# Refining a minibinder against an Activator of Hsp90 ATPase 1 family protein

The target was a member of the Activator of Hsp90 ATPase 1 family, named for a co-chaperone that stimulates Hsp90. The sequence used may represent a single domain.

Target sequence: MSAAVMVGITLDVEPEEAFRLFTEEVDVWWQRGPKFRFRPRAHGTMKFEPGEGGRLVEIYDEAKGDLYEVGRILVWEPGHRLVFEWRGPNFREGQVTEVELKFKAVDAGTRITLEHRGWETLPQDHPARHGLSDRAFLTMQGGWWEEQLVAMRGKVGREGR

The starting design was an 86-residue minibinder: MEEEIEVIEPEPDDDDLVLLVDIDGDGEPDLYFSQRDGDEGIIVSNFNSDFDEELWEELLELKTFKEAIEFAKENYPQRYRVVKKQ

Backbone model:
């Protein structure tokens, strides 16, 4: 099965600012709680290292290099497109997903489309699947991204109006 | 199998409402629209559905939850419902 979820949201800012908010301000809007952190007992600082070949990371102790690498940035086009790899907890070799964001100017500001794809690389009994059917799992993943994107709009998009 | 369905007529100041649409008629929702900021702004989700890019672009042009409901009424009659988010 091809496994992807797509989530759309509109921000009342120009595409370049929407890109900046998503990337440079990620630690401001990234939600806290067990389902939003990459280590079971630690909260870190979320950071995009800008540019292709950079990383999305959760940093716990920068001086010691203690971090979780979520994934590598494959495409970095400010105001247009961002693609990065996503490795969640318990992902093993060969298990990789991709997150792609597209930023499109619309009358109300910027329409962001987020696609999280590649979930078929995880077997259905994988812990990250939570014992759910394919459709229920993708529904949960869509809700997960919805919570994050709504939080972003409420915390940073409103200020950039 | 018949399930109880809560059908809610949205109000402009409601939030946490969800519109579910079963595009292919298999009894499982394929589209998920979340109401946000009352009658303003929505989030659109598609669940592992292979529909063409034209449909997806049309869905993204929907600006309000009321527009999403009218879209569902017109294109997927009796295959949509509005519920409260859990």
């Amino acid at each position: 099965m091809s496994a992807a979820v797509m989530v759309g949201i509109t921000l009342d800012v120009e595409p370049e600012e929407a890109f900046r908010l998503f990337t440079e301000e990620v630690d401001v809007w990234w939600q806290r709680g067990p389902k939003f952190r990459f280590r079971p007992r630690a909260h870190g600082t979320m950071k995009f290292e800008p540019g292709e070949g950079g990383r999305l990371v959760e940093i716990y102790d920068e001086a010691k290099g203690d971090l979780y690498e979520v994934g590598r940035i494959l495409v970095w086009e400010p105001g247009h497109r961002l693609v990065f790899e996503w490795r969640g907890p318990n992902f093993r070799e060969g298990q990789v997903t991709e997150v792609e964001l597209k930023f499109k100017a619309v009358d109300a500001g910027t329409r962001i489309t987020l696609e999280h794809r590649g979930w078929e690389t995880l077997p259905q009994d994988h812990p990250a699947r939570h014992g759910l059917s394919d459709r229920a799992f993708l529904t949960m993943q869509g809700g997960w991204w919805e919570e994050q994107l709504v939080a972003m709009r409420g915390k940073v998009g409103r200020e950039g109006r | 199998m018949e399930e109880e369905i809560e059908v809610i007529e949205p109000e402009p100041d409601d939030d946490d409402l969800v519109l579910l649409v079963d595009i292919d008629g298999d009894g499982e929702p394929d589209l998920y629209f979340s109401q946000r900021d009352g009658d303003e702004g929505i989030i659109v989700s598609n669940f592992n559905s292979d529909f063409d890019e034209e449909l997806w672009e049309e869905l993204l042009e929907l600006k309000t939850f009321k527009e999403a409901i009218e879209f569902a009424k017109e294109n997927y009659p009796q295959r949509y419902r509005v519920v409260k988010k859990q």

The site combined a β-strand near the target's N-terminus (Ala4 to Thr10), neighboring sheet residues such as Arg111 and Thr113, and a helical surface from Arg135 to Arg153. The binder's third strand paired with that target strand, its first helix lay against the sheet, and its second strand and loops met the helical surface.

All structures and effects of substitutions described here were inferred from computational predictions, and none was measured. Each round modified the running best, initially the starting design, and was compared with it.

## Round 1: L62E

The binder's Leu62, in a loop, only grazed target Arg111. With glutamate there, the design was predicted to bind worse and was set aside. An acid near an arginine might seem attractive, but the variant could not be placed reliably on the target, so no new ion pair could be established.

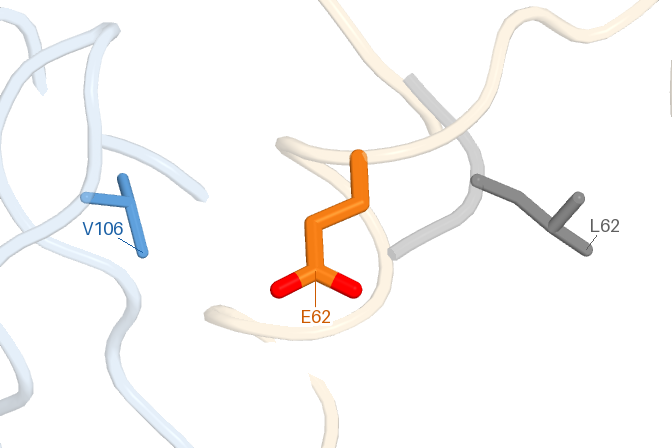
L62E overlaid on the earlier pose near target Val106, with the old side chain gray, the new one orange and target residues blue. Dashes in these pictures mark polar contacts in a single prediction; some don't hold up in repeat predictions, and the text doesn't count them.

## Round 2: I43Y

Ile43, on the binder's third strand, packed against target Glu146 and Val150. Tyrosine weakened predicted binding and was dropped. The binding arrangement became uncertain, possibly because a large ring fitted poorly where the paired strands met the helix.

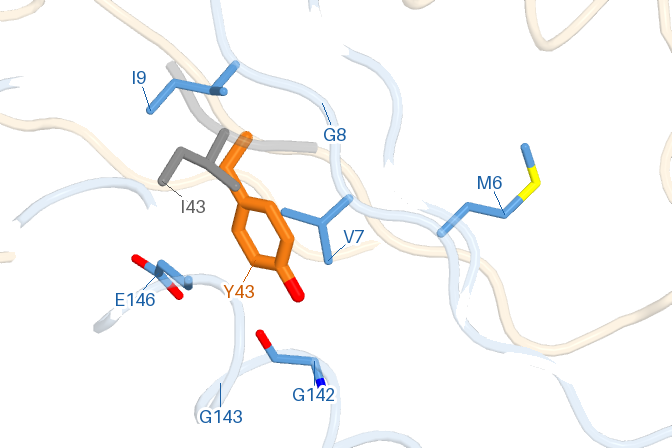
I43Y overlaid on the earlier pose, with target Met6 to Ile9, Gly142, Gly143 and Glu146.

## Round 3: S45D

Further along that strand, Ser45 made slight contact with target Met6 and Val7. The aspartate variant was predicted to bind worse and was discarded. No dependable complex emerged. Burying a charge beside nonpolar residues may have been costly, and aspartate is also a poor strand former.

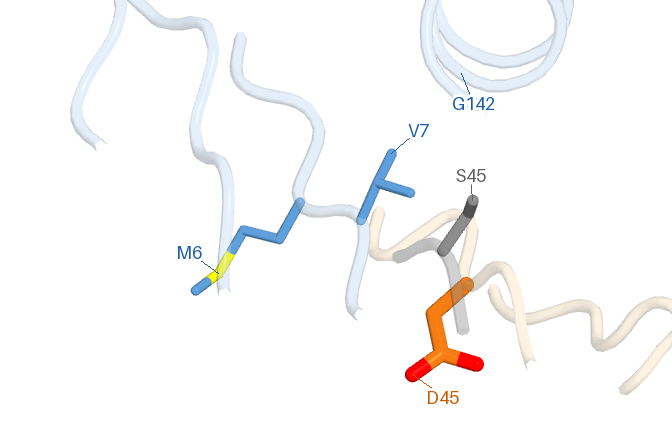
S45D overlaid on the earlier pose beside target Met6, Val7 and Gly142.

## Round 4: S34L + N48Y + L60K + E61F

Ser34, on the binder's second strand, hydrogen-bonded to target Glu146, and the loop residue Asn48 made a backbone hydrogen bond with Ala4. In the binder's helix, Leu60 brushed target Gly8, Arg111 and Thr113, while Glu61 had no consistent partner.

Together, the substitutions lowered predicted affinity and were rejected. The pose was unresolved. Leucine could not have supplied the serine's hydrogen bond, but any of the four changes might have been responsible.

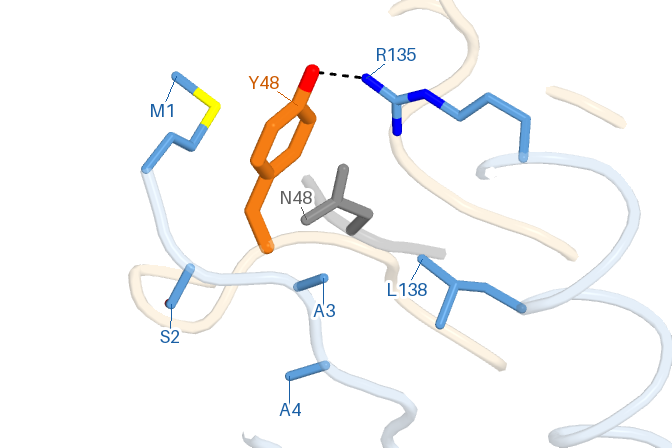
N48Y beside target Met1 to Ala4, Arg135 and Leu138.

## Round 5: L60S

This round changed only Leu60, with its light contacts on the target's sheet. Predicted binding was about the same, and leucine stayed. Ser60 rested against target Met6, while the binder's Glu28 lost its backbone hydrogen bond to Arg135. A large hydrophobic side chain seemed dispensable here at this stage.

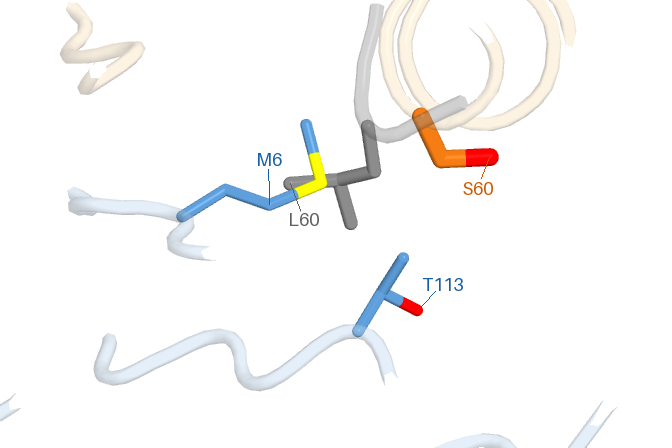
L60S near target Met6 and Thr113, with the old binder overlaid on the new pose.

## Round 6: D37E

Asp37, in a binder loop, formed a salt bridge with target Arg153. Lengthening it to glutamate left predicted affinity essentially unchanged, so aspartate was retained. Glu37 found no steady partner, suggesting that the original bridge contributed little.

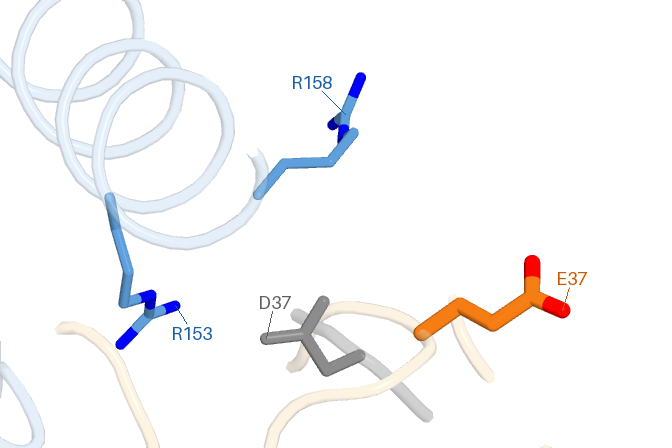
D37E with target Arg153 and Arg158.

## Round 7: N46T

Asn46, on the binder's third strand, made a backbone hydrogen bond with target Met6. The threonine variant was predicted to bind about as well and was not adopted. Its placement was uncertain, leaving no evidence that threonine's preference for strands had improved the pairing.

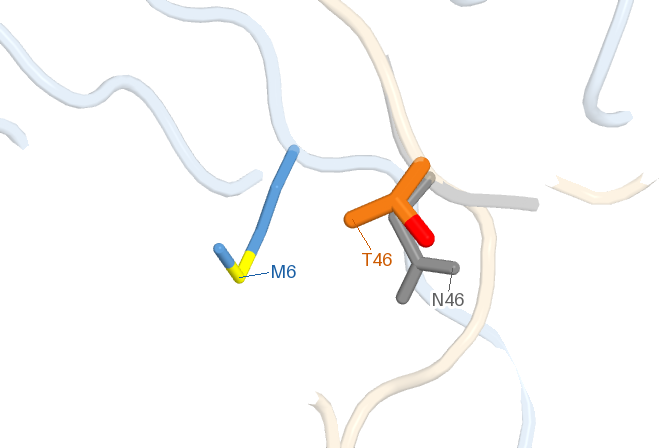
N46T beside target Met6.

## Round 8: N46R

The same asparagine, paired with target Met6, was next replaced by arginine. This design was predicted to bind better and became the running best.

Arg46 kept the backbone bond and also packed against Met6, probably using a long aliphatic stem that asparagine and threonine lack. Elsewhere, the binder's Asp39 gained packing against target Val150, Val44 settled against Gly8, and the backbone of Ile42 hydrogen-bonded to Arg153.

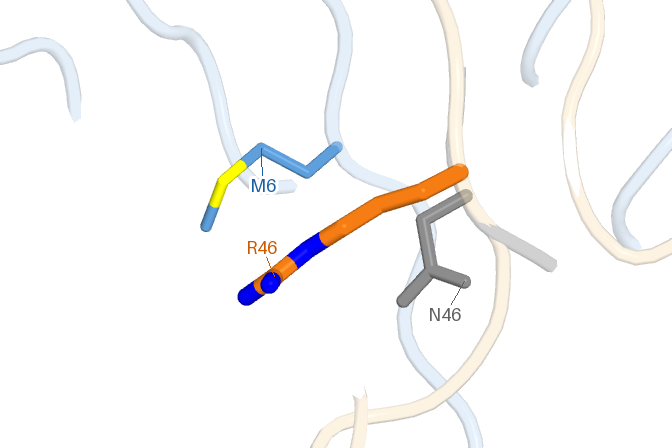
N46R beside target Met6.

## Round 9: E11D

The binder's Glu11 sat in a loop with no lasting target contact. Shortening it to aspartate produced a design predicted to bind far worse, which was dropped. The complex was no longer well defined, and the contacts offered no explanation.

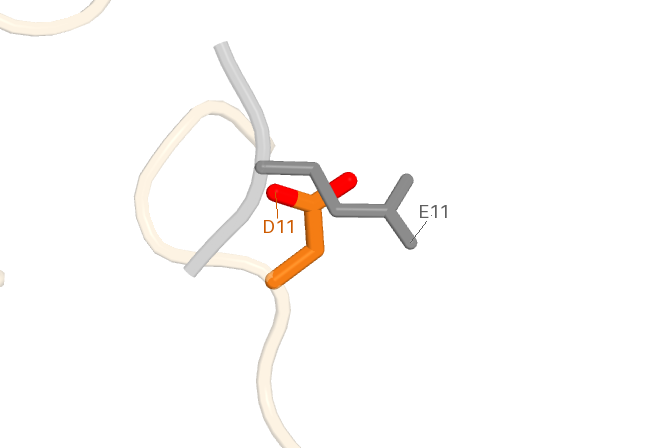
E11D overlaid on the earlier pose, with no target residue close enough to draw.

## Round 10: Y32R

Tyr32, on the binder's second strand, packed against target Thr139. Predicted affinity fell sharply with arginine, and tyrosine stayed. The variant had no trustworthy pose. In this background, arginine apparently gained nothing to offset losing the ring, perhaps because the binder's Arg36 already paired with nearby target Glu146.

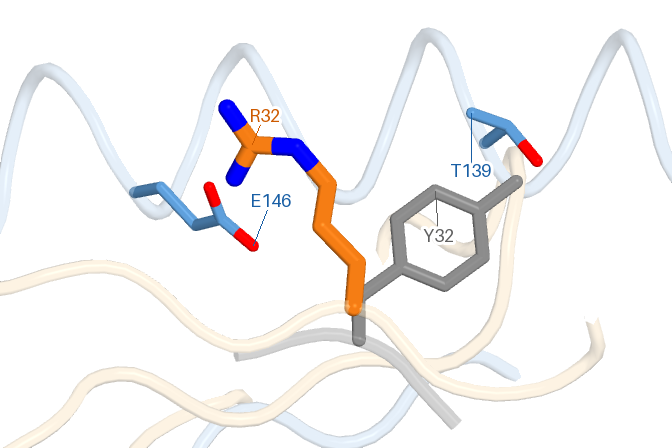
Y32R overlaid on the earlier pose near target Thr139 and Glu146.

## Round 11: S49P

Ser49, in the loop after the binder's third strand, lightly touched target Ser2. Proline gave worse predicted binding and was not kept. The light contact survived, but the interactions gained by Asp39, Ile42 and Val44 in round 8 disappeared. Proline's constrained backbone may have shifted how the adjoining strand lay on the target.

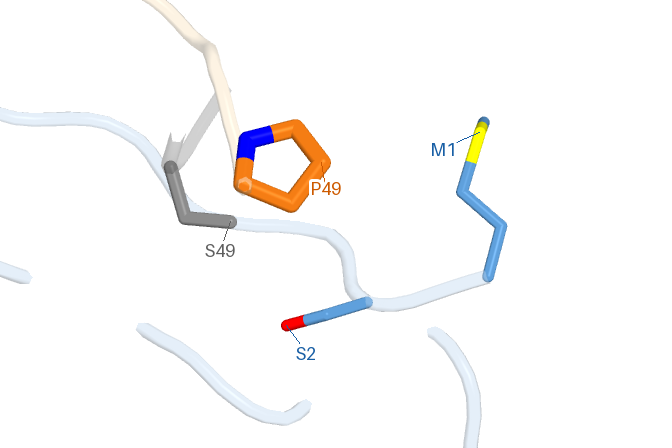
S49P beside target Met1 and Ser2.

## Round 12: M1Q

The binder's own Met1 made no regular contact with the target. The glutamine variant was predicted to bind far worse and was discarded. Its position on the target was uncertain, an effect that the interface contacts did not account for.

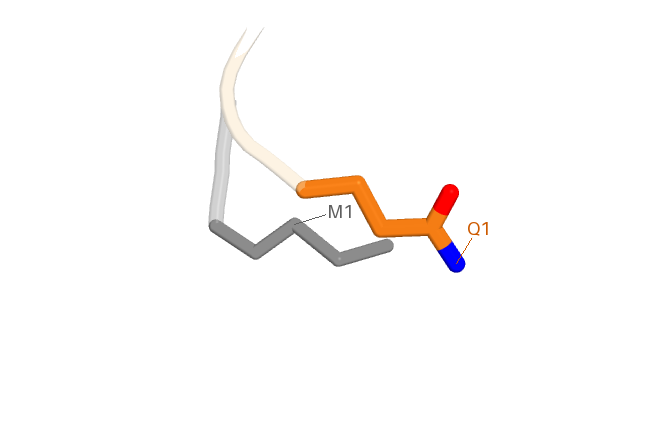
M1Q overlaid on the earlier pose, with no target residue within drawing range.

## Round 13: P29Q + D39Q + G41W + E61K

In the binder's loops, Pro29 grazed target Arg135, Gly41 grazed Arg153, and Asp39 packed on Val150 and formed a salt bridge with Arg153. The helix residue Glu61 by now paired with target Arg111.

The combination was predicted to bind far worse and was rejected. No reliable arrangement was found. Removing acids that faced arginines and forcing tryptophan into a glycine position were both plausible causes, but neither was tested separately.

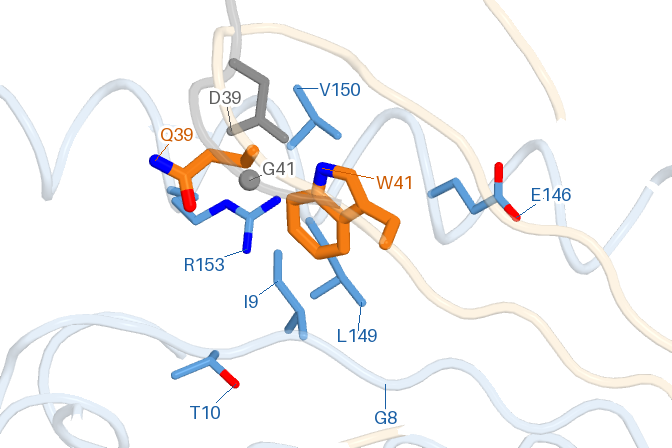
G41W and D39Q overlaid on the earlier pose, with target Gly8 to Thr10, Glu146, Val150 and Arg153.

## Round 14: P29V + R36Y + G41P + I43V

The binder's Pro29 and Gly41 lay lightly against target Arg135 and Arg153, respectively. Arg36, in a loop, formed a salt bridge with target Glu146 and packed on Val150, while Ile43 packed on Ile9, Glu146 and Val150. Predicted binding improved, and all four substitutions entered the running best.

Val29 made a backbone hydrogen bond to target Arg135. Tyr36 hydrogen-bonded to Glu146 and packed against it and Val150. Pro41 packed on Thr10 and hydrogen-bonded through its backbone to Arg153, and Val43 kept the contacts with Ile9 and Glu146. The binder's Glu40 also gained a salt bridge to Arg153, although Glu28 lost its hydrogen bond to Arg135, Tyr32 left Thr139 and Asp39 left Val150.

A stiffer loop and an aromatic cover for the helix may both have helped, but no single substitution could be credited.

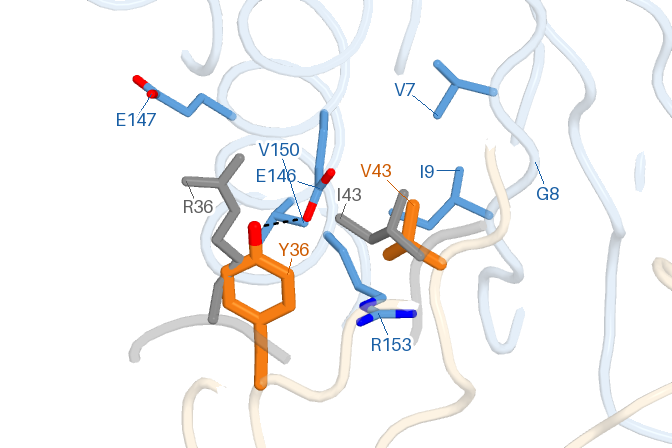
I43V and R36Y with target Val7 to Ile9, Glu146, Glu147, Val150 and Arg153.

## Round 15: I42E

Ile42, just before the binder's third strand, had only marginal contact with target Gly8. Glutamate brought a large drop in predicted affinity and was not carried forward.

Glu42 merely brushed Gly8 and Arg153. The binder's Glu40 lost its hold on Arg153, and Val29 lost its bond to Arg135. New salt bridges from Asp26 to target Arg135 and from Arg46 to target Glu146 evidently did not compensate. The added acid may have unsettled the loop around Glu40.

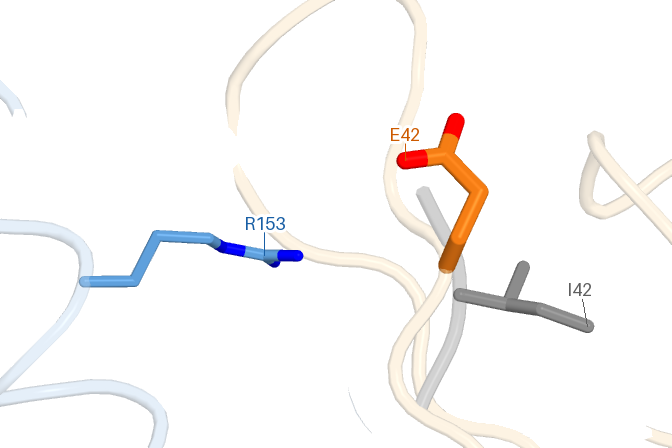
I42E near target Arg153.

## Round 16: Y32R

The substitution from round 10 was repeated, with the binder's Tyr32 now packed against target Glu146. This time the variant was predicted to bind better, and it became the running best.

Arg32 formed a salt bridge with Glu146 and hydrogen-bonded to the backbone of target Thr139. Replacing Arg36 with tyrosine may have freed Glu146 for a new positive partner, although the other round 14 changes could also have mattered. The same substitution could thus hurt or help, depending on its neighbors.

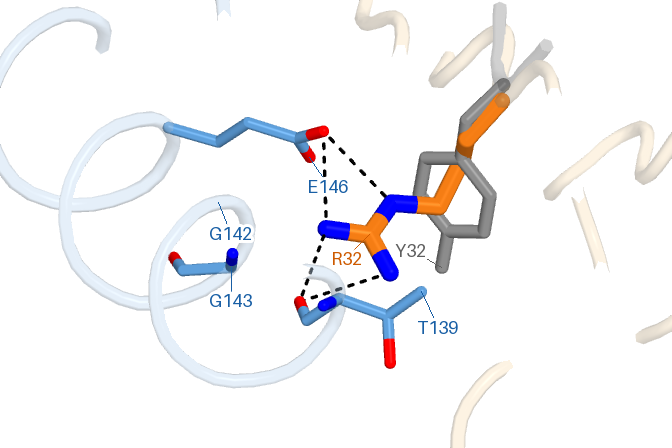
Y32R with target Thr139, Gly142, Gly143 and Glu146.

## Round 17: Y36F + P41Q + V44I + E61R

The binder's Tyr36 engaged target Glu146 and Val150, and Pro41 contacted Thr10 and Arg153. Val44 paired through its backbone with Gly8, and Glu61 formed a salt bridge with Arg111. Changing all four gave far worse predicted binding, so the running best stood.

The binder shifted on the target. Phe36, Gln41 and Arg61 had no stable contacts, Ile44 only skimmed Met6, and Glu40 lost Arg153. Removing the tyrosine hydroxyl, loosening the loop and placing a positive charge opposite Arg111 could each have contributed.

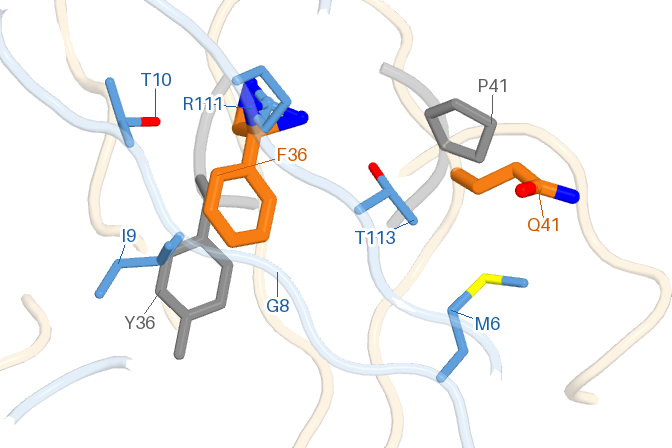
Y36F and P41Q, with the old binder overlaid on the new pose and target Met6, Gly8 to Thr10, Arg111 and Thr113 shown.

## Round 18: V83L

Val83, on the binder's fourth strand, had no persistent contact with the target. With leucine, the design was predicted to bind far worse and was set aside. The pose became unreliable. The contacts did not explain this, though an effect on the binder's own fold was possible.

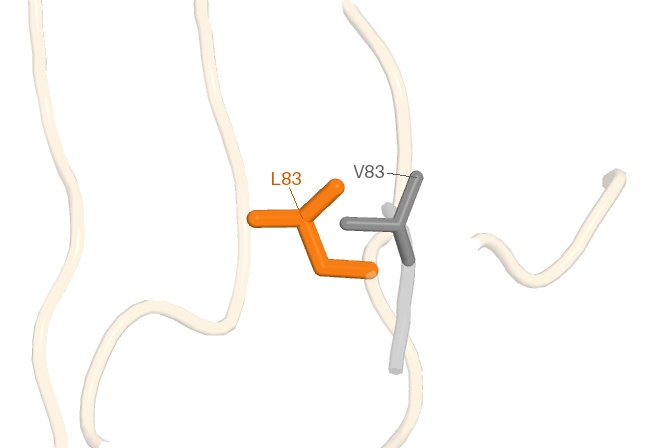
V83L overlaid on the earlier pose, with no target residue near enough to show.

## The best design

The round 16 design was the overall best, carrying P29V + Y32R + R36Y + G41P + I43V + N46R. It was predicted to bind far better than the starting design, with a confidently modelled interface.

Final sequence: MEEEIEVIEPEPDDDDLVLLVDIDGDGEVDLRFSQYDGDEPIVVSRFNSDFDEELWEELLELKTFKEAIEFAKENYPQRYRVVKKQ

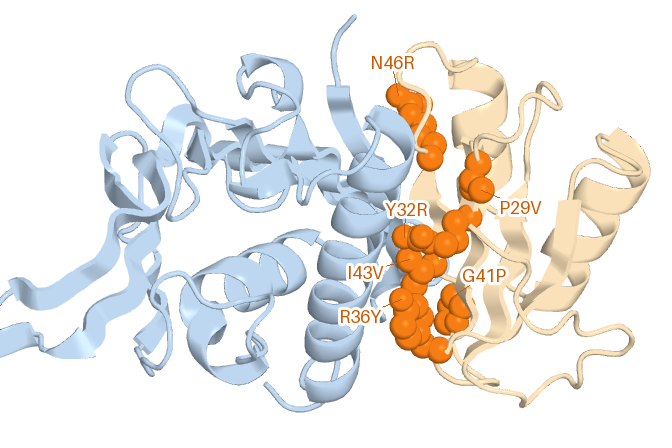
The whole final complex, with the target pale blue, the binder pale orange and side chains that differ from the start as orange spheres.

## What this target wants from a binder

The predictions favored strand pairing at the center, with the binder's Val44 and Arg46 backbones bonded to target Gly8 and Met6. Around it, they favored a long side chain at binder position 46 against Met6, a compact hydrophobic one at 43 against Ile9, and a small neutral one at 45. The binder's Phe47 covered target Val5, Leu138 and Thr139, and Trp56 packed on Met6, though neither was varied.

Target Glu146 was a focus for hydrogen-bond donors: the binder's Arg32, Ser34 and Tyr36, the last also covering Val150. Arginine at 32 was favored only after the changes that included Tyr36. The target's arginines were met by acids, with the binder's Asp30 facing Arg135, Glu40 facing Arg153, and Glu57 and Glu61 facing Arg111. The backbones of Val29 and Pro41 added hydrogen bonds to Arg135 and Arg153.

The predictions disfavored tyrosine at binder position 43, proline at 49, and new acids at 42, 45 or 62, even where a target arginine lay nearby. They also favored leaving Met1, Glu11 and Val83 alone, since even mild changes away from the interface sharply reduced predicted binding.